Designing a minibinder against the bacterial microcompartment shell protein EutL

The target is EutL: MPALDLIRPSVTAMRVIASVNDGFARELKLPPHIRSLGLITADSDDVTYIAADEATKQAMVEVVYGRSLYAGAAHGPSPTAGEVLIMLGGPNPAEVRAGLDAMVASIENGAAFQWANDAENTAFLAHVVSRTGSYLSSTAGIALGDPMAYLVAPPLEATFGIDAAMKSADVQLVTYVPPPSETNYSAAFLTGSQAACKAACNAFTDAVLDIARNPVQRA

The starting binder is: EYSREELLEEYEKILLKLKERYGNDAAAAIKYMKEAYDPDFYEKIKELTNEDPEGKELFEEVFG

Co-folded model of the target and the binder:
Amino acid sequence: MPALDLIRPSVTAMRVIASVNDGFARELKLPPHIRSLGLITADSDDVTYIAADEATKQAMVEVVYGRSLYAGAAHGPSPTAGEVLIMLGGPNPAEVRAGLDAMVASIENGAAFQWANDAENTAFLAHVVSRTGSYLSSTAGIALGDPMAYLVAPPLEATFGIDAAMKSADVQLVTYVPPPSETNYSAAFLTGSQAACKAACNAFTDAVLDIARNPVQRA
Amino acid sequence: EYSREELLEEYEKILLKLKERYGNDAAAAIKYMKEAYDPDFYEKIKELTNEDPEGKELFEEVFG
């Protein structure tokens, strides 16, 4: 079995706004029940989106902003620049802090990209979100709590792997980010039972590993 | 500038989280709602969900 080393991202900056200025809240289009914000950036966007969804399950928070920063940390204006900005909104600082703590725990200990080979030059994500929170369920257009397979790989690997995943289990494709993309990755969200999502993730992983082992299949 | 439909969707998600956190302890859910949010928020959720059969049912499951 190949060594699938985890690629752990880091939180690069984090702050709480205990009470958002009213004018800024209007500019951000915050719902009226959101009074506090948790701000967090990290050096992996997909892992951080999964962490944000976890926060919506652990605290009374919502993701009021979530965007990948495609100029990237390498071209960012400071050493604290990350690949993503998340703003968690909540009714008070305690809920927002609880949400941020859940995000940090998830980024440090939860879902992670993996290397497909010992050379560490092909990275992919195949993660089961066993019960989606309000962020991923809304993003994917599925019911709150529905399971999800969260799949990311380079374009050819993702194309091949998504097909393999969908053939392996009773899952439905609910989001597809086809190539070209700004990061040169492709992605898909699949939904079904937890067991079906796990089987899909395993099939996706096997497909990515197969390509890494034999990139130019001639026979 | 939120539509009623947008607010209802958000409030129903809040209700689902309260149900998960407090289960059948409606008194604890009501206390939390009144302490953590603006004083009138409980009544705003009640009013908005009352206009939607599914929202009203969920409100009653959470708060009794």

All structures and outcomes here are computed predictions, and none has been measured in an experiment.

Round 1. What does mutating binder Tyr2 to Leu do to the strength of the complex?

Prediction: Nothing notable, so the starting binder remains the parent sequence, the best design so far. Tyr2 lies against target Leu30 and Pro31 and hydrogen-bonds to the backbone of target Lys29. Leucine keeps only the proline contact, which suggests that this hydrogen bond adds little.

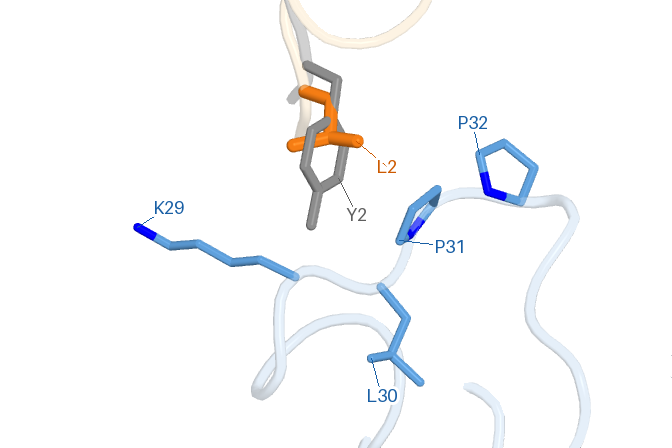
Tyr2 to Leu beside target Lys29 through Pro32, with the old side chain gray, the new one orange and target residues blue. Here and below, any dashes link polar atoms that lie close in one sampled model; the text follows the consensus of the predictions, so the two can differ.

Round 2. With Glu10 to Val and Asp38 to Gln, does the binder become less sticky toward the target?

Prediction: No, it is about equally sticky, and the parent sequence stays. Val10 removes a negative charge near target Glu62 and touches target His33. Gln38 rests against target Arg35 but lacks the aspartate's salt bridge to it. A gain and a loss may be cancelling.

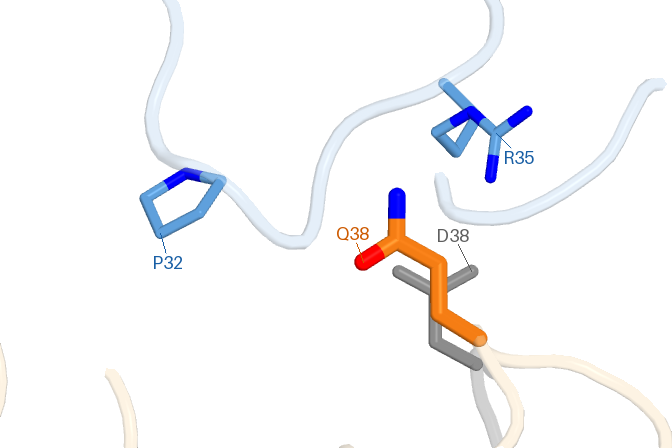
Asp38 to Gln, with target Pro32 and Arg35.

Round 3. If we mutate Ile14 to Val, do we lose affinity?

Prediction: No, we gain it, and this becomes the parent sequence. In the binder's first helix, Ile14 presses against target His33, whereas valine only grazes target His33, Met60 and Glu62. The smaller side chain may let its neighbours settle closer: binder Glu10 now meets target Pro31, binder Tyr11 meets target His33, and binder Lys17 hydrogen-bonds to target Ser134.

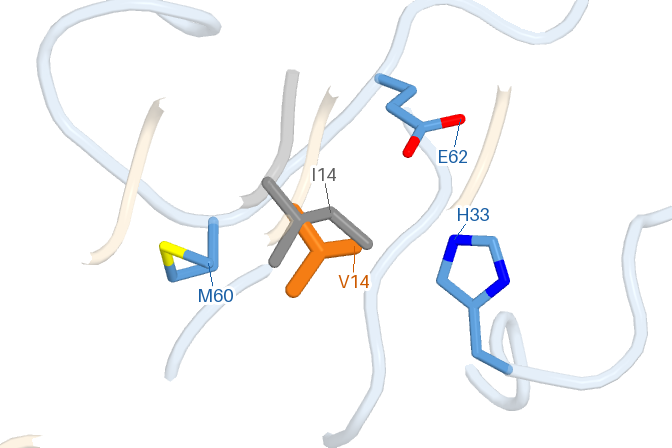
Ile14 to Val, with target His33, Met60 and Glu62.

Round 4. Does the variant with Leu8 to Ala, Glu10 to Ser and Thr49 to Ile lose affinity for the target?

Prediction: No, it gains affinity, and all three mutations carry forward. Ser10 removes the like charge near target Glu62, fits against target Pro32 and His33, and hydrogen-bonds to that histidine. Binder Lys13 gains a contact with the same histidine and a salt bridge to target Glu62. Binder Tyr2 shifts its contacts toward target Pro32, and binder Tyr11 lets go. Positions 8 and 49 make no lasting contact, so serine is the likeliest cause, though it is not tested alone.

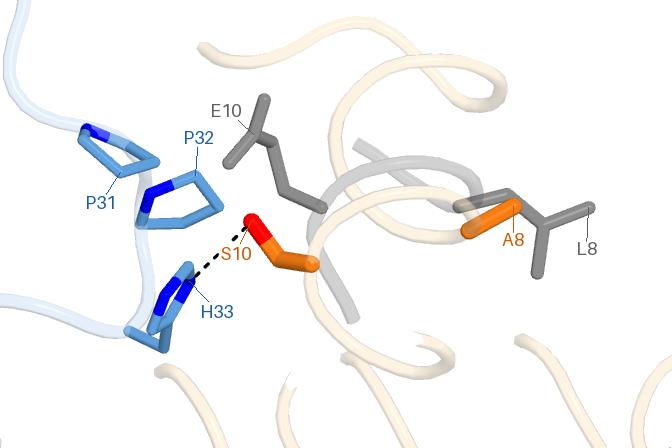
Glu10 to Ser and Leu8 to Ala, with target Pro31, Pro32 and His33 and the old binder laid onto the new pose.

Round 5. What do Leu7 to Met, Lys17 to His and Phe41 to Pro do to the strength of the complex?

Prediction: They weaken it greatly and are dropped. His17 still touches target Met60 but loses lysine's hydrogen bonds to the backbone of target Thr56 and Val61. Position 41 leaves target Pro32 and His33 for target Arg35, and proline may also disturb the binder's third helix. Met7 keeps the contact with target Pro32, although the binder as a whole shifts.

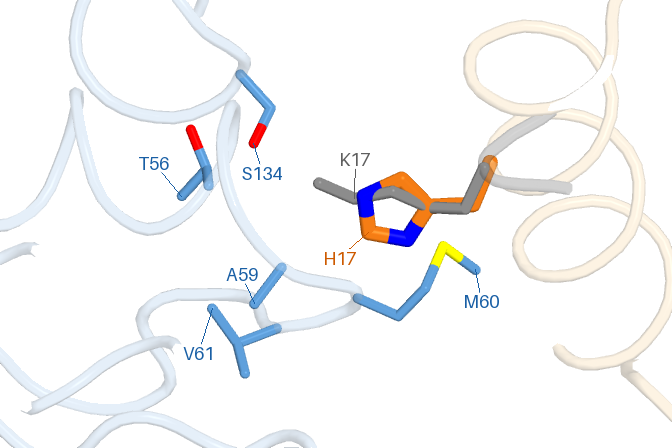
Lys17 to His, with target Thr56, Met60 and Val61.

Round 6. With Tyr2 to Trp, Leu7 to Ala and Tyr37 to Asn, does the binder become less sticky?

Prediction: Yes, far less sticky, and the parent sequence stays. The variant cannot be placed reliably on the target, so its contacts are unknown. In the parent sequence, Tyr2 and Leu7 together cover target Pro31 and Pro32, while Tyr37 lies against target His33 and Pro91. Smaller side chains at 7 and 37 plausibly leave these rings poorly covered.

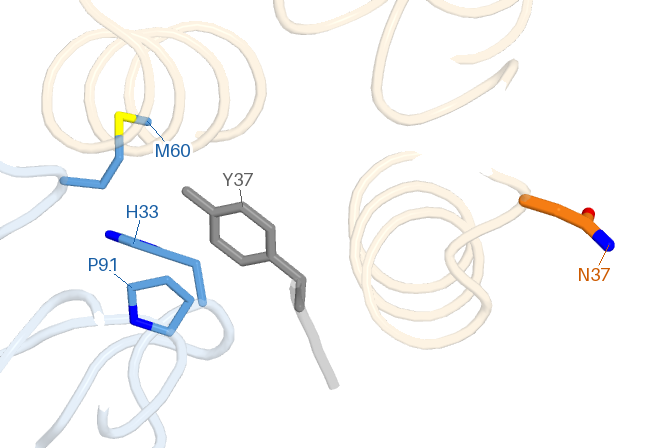
Tyr37 to Asn, laid onto the earlier design's pose, with target His33, Met60 and Pro91.

Round 7. If we mutate Tyr2 to Leu, Leu7 to Phe and Ala36 to Trp, do we lose affinity?

Prediction: Yes, affinity falls sharply, and none is kept. Ala36, in the binder's second helix, hydrogen-bonds through its backbone to target Asn92. Tryptophan loses that bond and only brushes target Pro91, perhaps because it is too bulky to fit. Leu2 and Phe7 both touch target Pro32, but tyrosine's hydrogen bond to the backbone of target Leu30 and its contact with target Pro31 are gone.

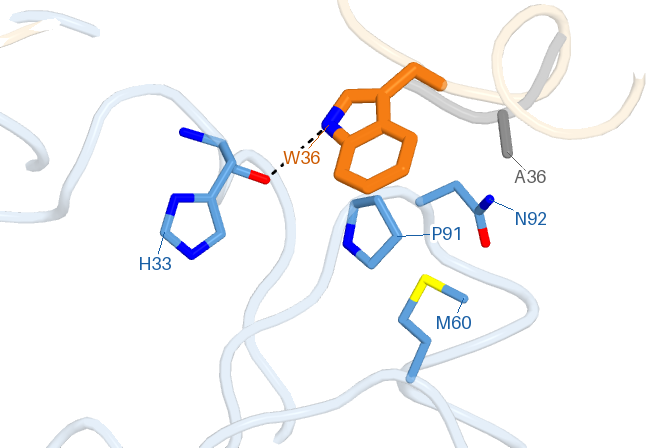
Ala36 to Trp, with target His33, Met60, Pro91 and Asn92.

Round 8. Does the variant with Tyr2 to Met, Glu20 to Ile and Asp38 to Leu lose affinity?

Prediction: Yes, much affinity is lost, and the parent sequence stands. Met2 gives up target Leu30 and Pro31, and binder Leu7 loses target Pro32. Leu38 touches target Arg35 but cannot pair with its charge. Position 20 only skims target Leu144 either way, so the other two mutations seem more likely responsible.

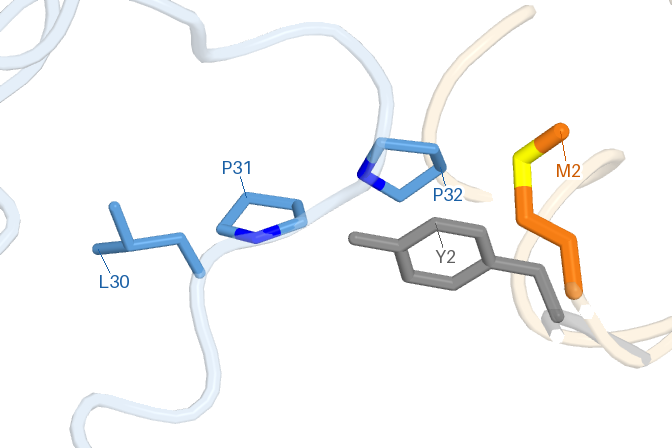
Tyr2 to Met, with target Leu30, Pro31 and Pro32.

Round 9. What do Lys17 to Ile and Tyr32 to Gln do to the strength of the complex?

Prediction: They weaken it and are set aside. Ile17 still meets target Met60, but its side chain cannot donate hydrogen bonds to the target backbone. Gln32 loses tyrosine's contact and hydrogen bond with target Glu95 and scarcely reaches target Met60. A new salt bridge from binder Glu20 to target Arg131 apparently does not compensate.

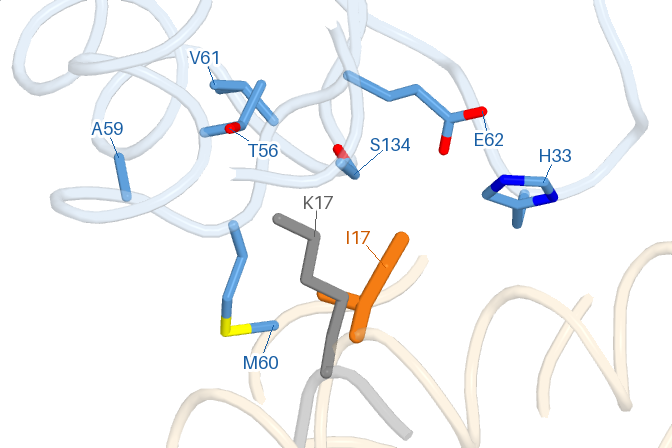
Lys17 to Ile, with target Thr56, Met60 and Val61.

Round 10. With Ala36 to Gly and Glu61 to Arg, does the binder become less sticky?

Prediction: No, it becomes stickier, and both mutations join the parent sequence. Gly36 keeps the backbone hydrogen bond to target Asn92, and binder Tyr32 gains its own bond to that residue. Removing a methyl group may allow a closer approach. Position 61 makes no lasting contact, but its charge reversal could also contribute.

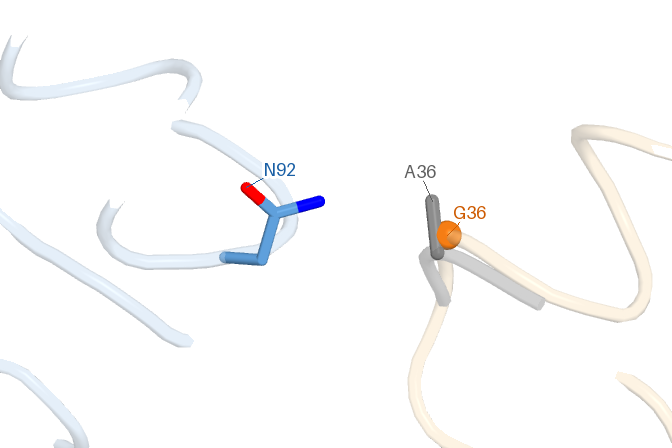
Ala36 to Gly, with target Asn92.

Round 11. If we mutate Asn24 to Ser and Asn50 to Glu, do we lose affinity?

Prediction: No, affinity is about the same, and the parent sequence stays. Neither position, one in a loop and one in the third helix, engages the target before or after. Binder Glu20 gains a contact with target Leu144, to no evident benefit.

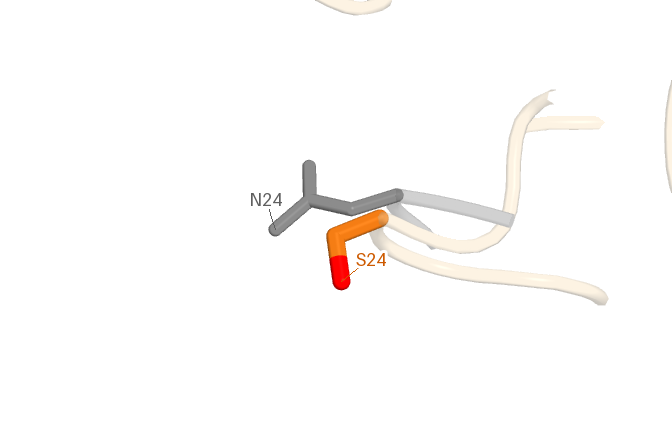
Asn24 to Ser, with no target residue close enough to draw.

Round 12. Does the Val62 to Ile variant lose affinity for the target?

Prediction: No, affinity is preserved, but the mutation is not kept. Both side chains sit off the interface in the binder's fourth helix, so the extra carbon probably has nothing to grip.

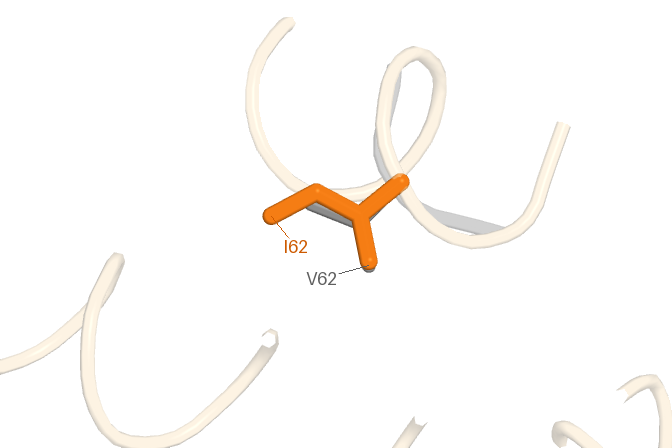
Val62 to Ile, with no target residue nearby.

Round 13. What do Lys13 to His and Arg21 to Asn do to the strength of the complex?

Prediction: They weaken it greatly and are discarded. His13 still touches target His33, but a hydrogen bond replaces the salt bridge to target Glu62. Asn21 stays against target Met60 but loses the salt bridge to target Glu95. Binder Tyr32 also loses its bond to target Asn92. The two target glutamates appear to prefer long, positive partners, though the mutations are not tested separately.

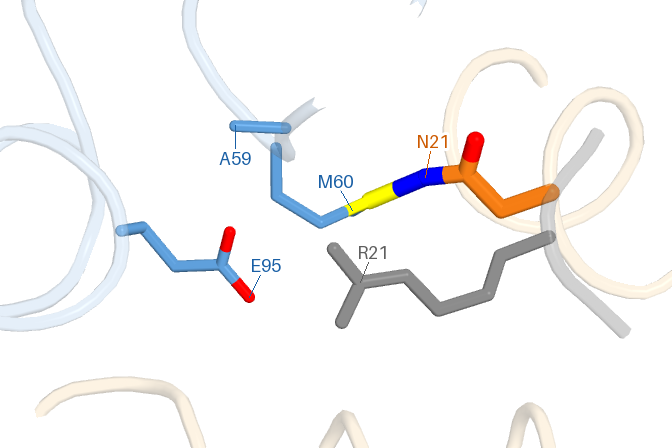
Arg21 to Asn, with target Ala59, Met60 and Glu95.

Round 14. With Glu51 to Asn, does the binder become less sticky?

Prediction: No, it is about as sticky, and the parent sequence is unchanged. Neither residue at this third-helix position holds a contact with the target, so its charge seems to matter little.

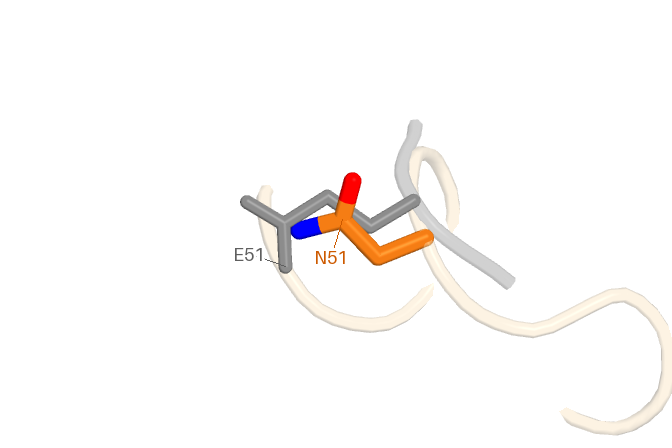
Glu51 to Asn, with no target residue in range.

Round 15. If we mutate Asn24 to Ser, Asp40 to Glu and Asn50 to Glu, do we lose affinity?

Prediction: No, affinity holds, and none carries forward. This repeats round 11 with a longer acidic side chain at position 40 in the third helix. All three positions remain without a stable target contact.

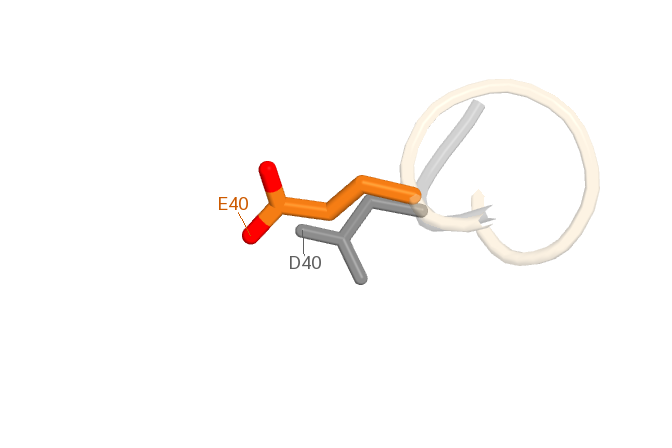
Asp40 to Glu, with no target residue close enough to show.

Round 16. Does the variant with Lys17 to Arg, Glu20 to Met and Tyr22 to Phe lose affinity?

Prediction: Yes, affinity is lost, and the parent sequence stays. Arg17 keeps lysine's contacts and adds a hydrogen bond to the backbone of target Ala59, while Met20 settles against target Leu144. Phe22 loses a faint contact with target Met60, and binder Tyr2 loses its bond to target Leu30. These mixed changes do not clearly explain the result.

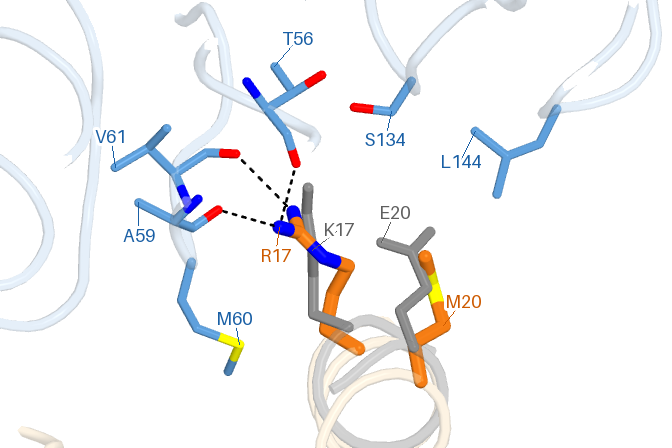
Lys17 to Arg and Glu20 to Met, with target Thr56, Ala59, Met60, Val61 and Leu144.

Round 17. What does Glu47 to Asp do to the strength of the complex?

Prediction: Nothing notable, and it is not adopted. The mutation shortens a third-helix side chain while keeping its charge, and neither version engages the target.

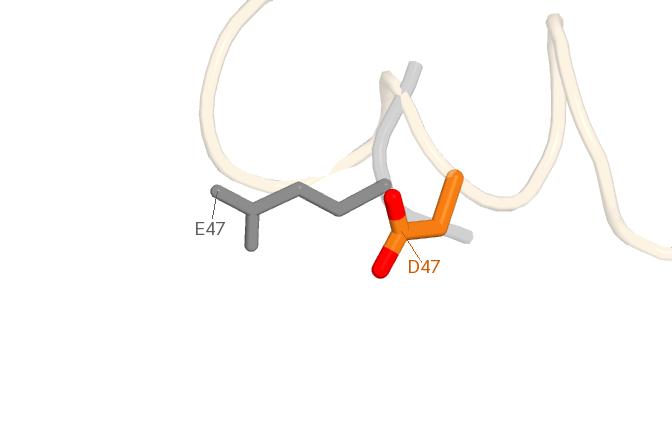
Glu47 to Asp, with no target residue nearby.

The best design is the parent sequence from round 10, which is predicted to bind far better than the start, with a confidently modelled interface. It carries Leu8 to Ala, Glu10 to Ser, Ile14 to Val, Ala36 to Gly, Thr49 to Ile and Glu61 to Arg.

Its sequence is: EYSREELAESYEKVLLKLKERYGNDAAAAIKYMKEGYDPDFYEKIKELINEDPEGKELFERVFG

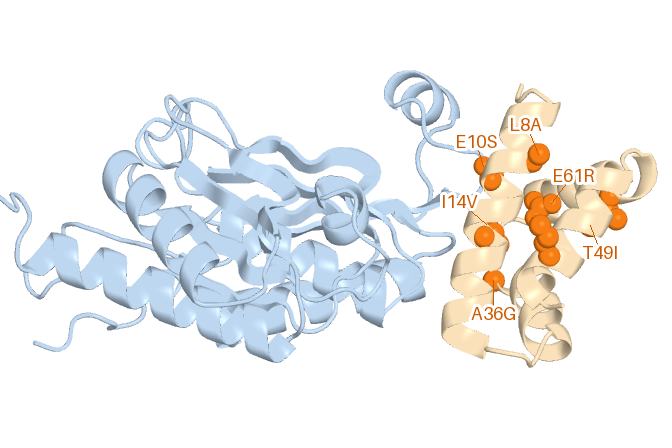
The whole final complex, with the target pale blue, the binder pale orange and side chains that differ from the start as orange spheres.

The predictions favor a binder that covers the target's Pro31, Pro32 and His33 loop with aromatic and nonpolar side chains, here binder Tyr2, Leu7, Tyr37 and Phe41. Beside target His33, they favor a small, neutral hydrogen-bonding residue at binder position 10 and a compact valine at 14.

Along the binder's first helix, they favor positive side chains: Lys13 for target Glu62, Lys17 for the backbone of target Thr56 and Val61, and Arg21 for target Glu95. Binder Lys17, Leu18 and Arg21 also cover target Met60. In the second helix, they favor Tyr32 bonding to target Asn92 and Glu95, with a very small residue at 36.

The changes to avoid, each seen only alongside other mutations, are replacing binder Lys17 (even with arginine), removing the charges at 13 and 21, adding bulk at 36, and giving up the aromatic rings at 32, 37 or 41. Binder Tyr2 and Asp38 tolerate replacement early on, but later variants that change them fare far worse, so keeping them is safer. Mutations confined to positions off the interface leave predicted binding about the same.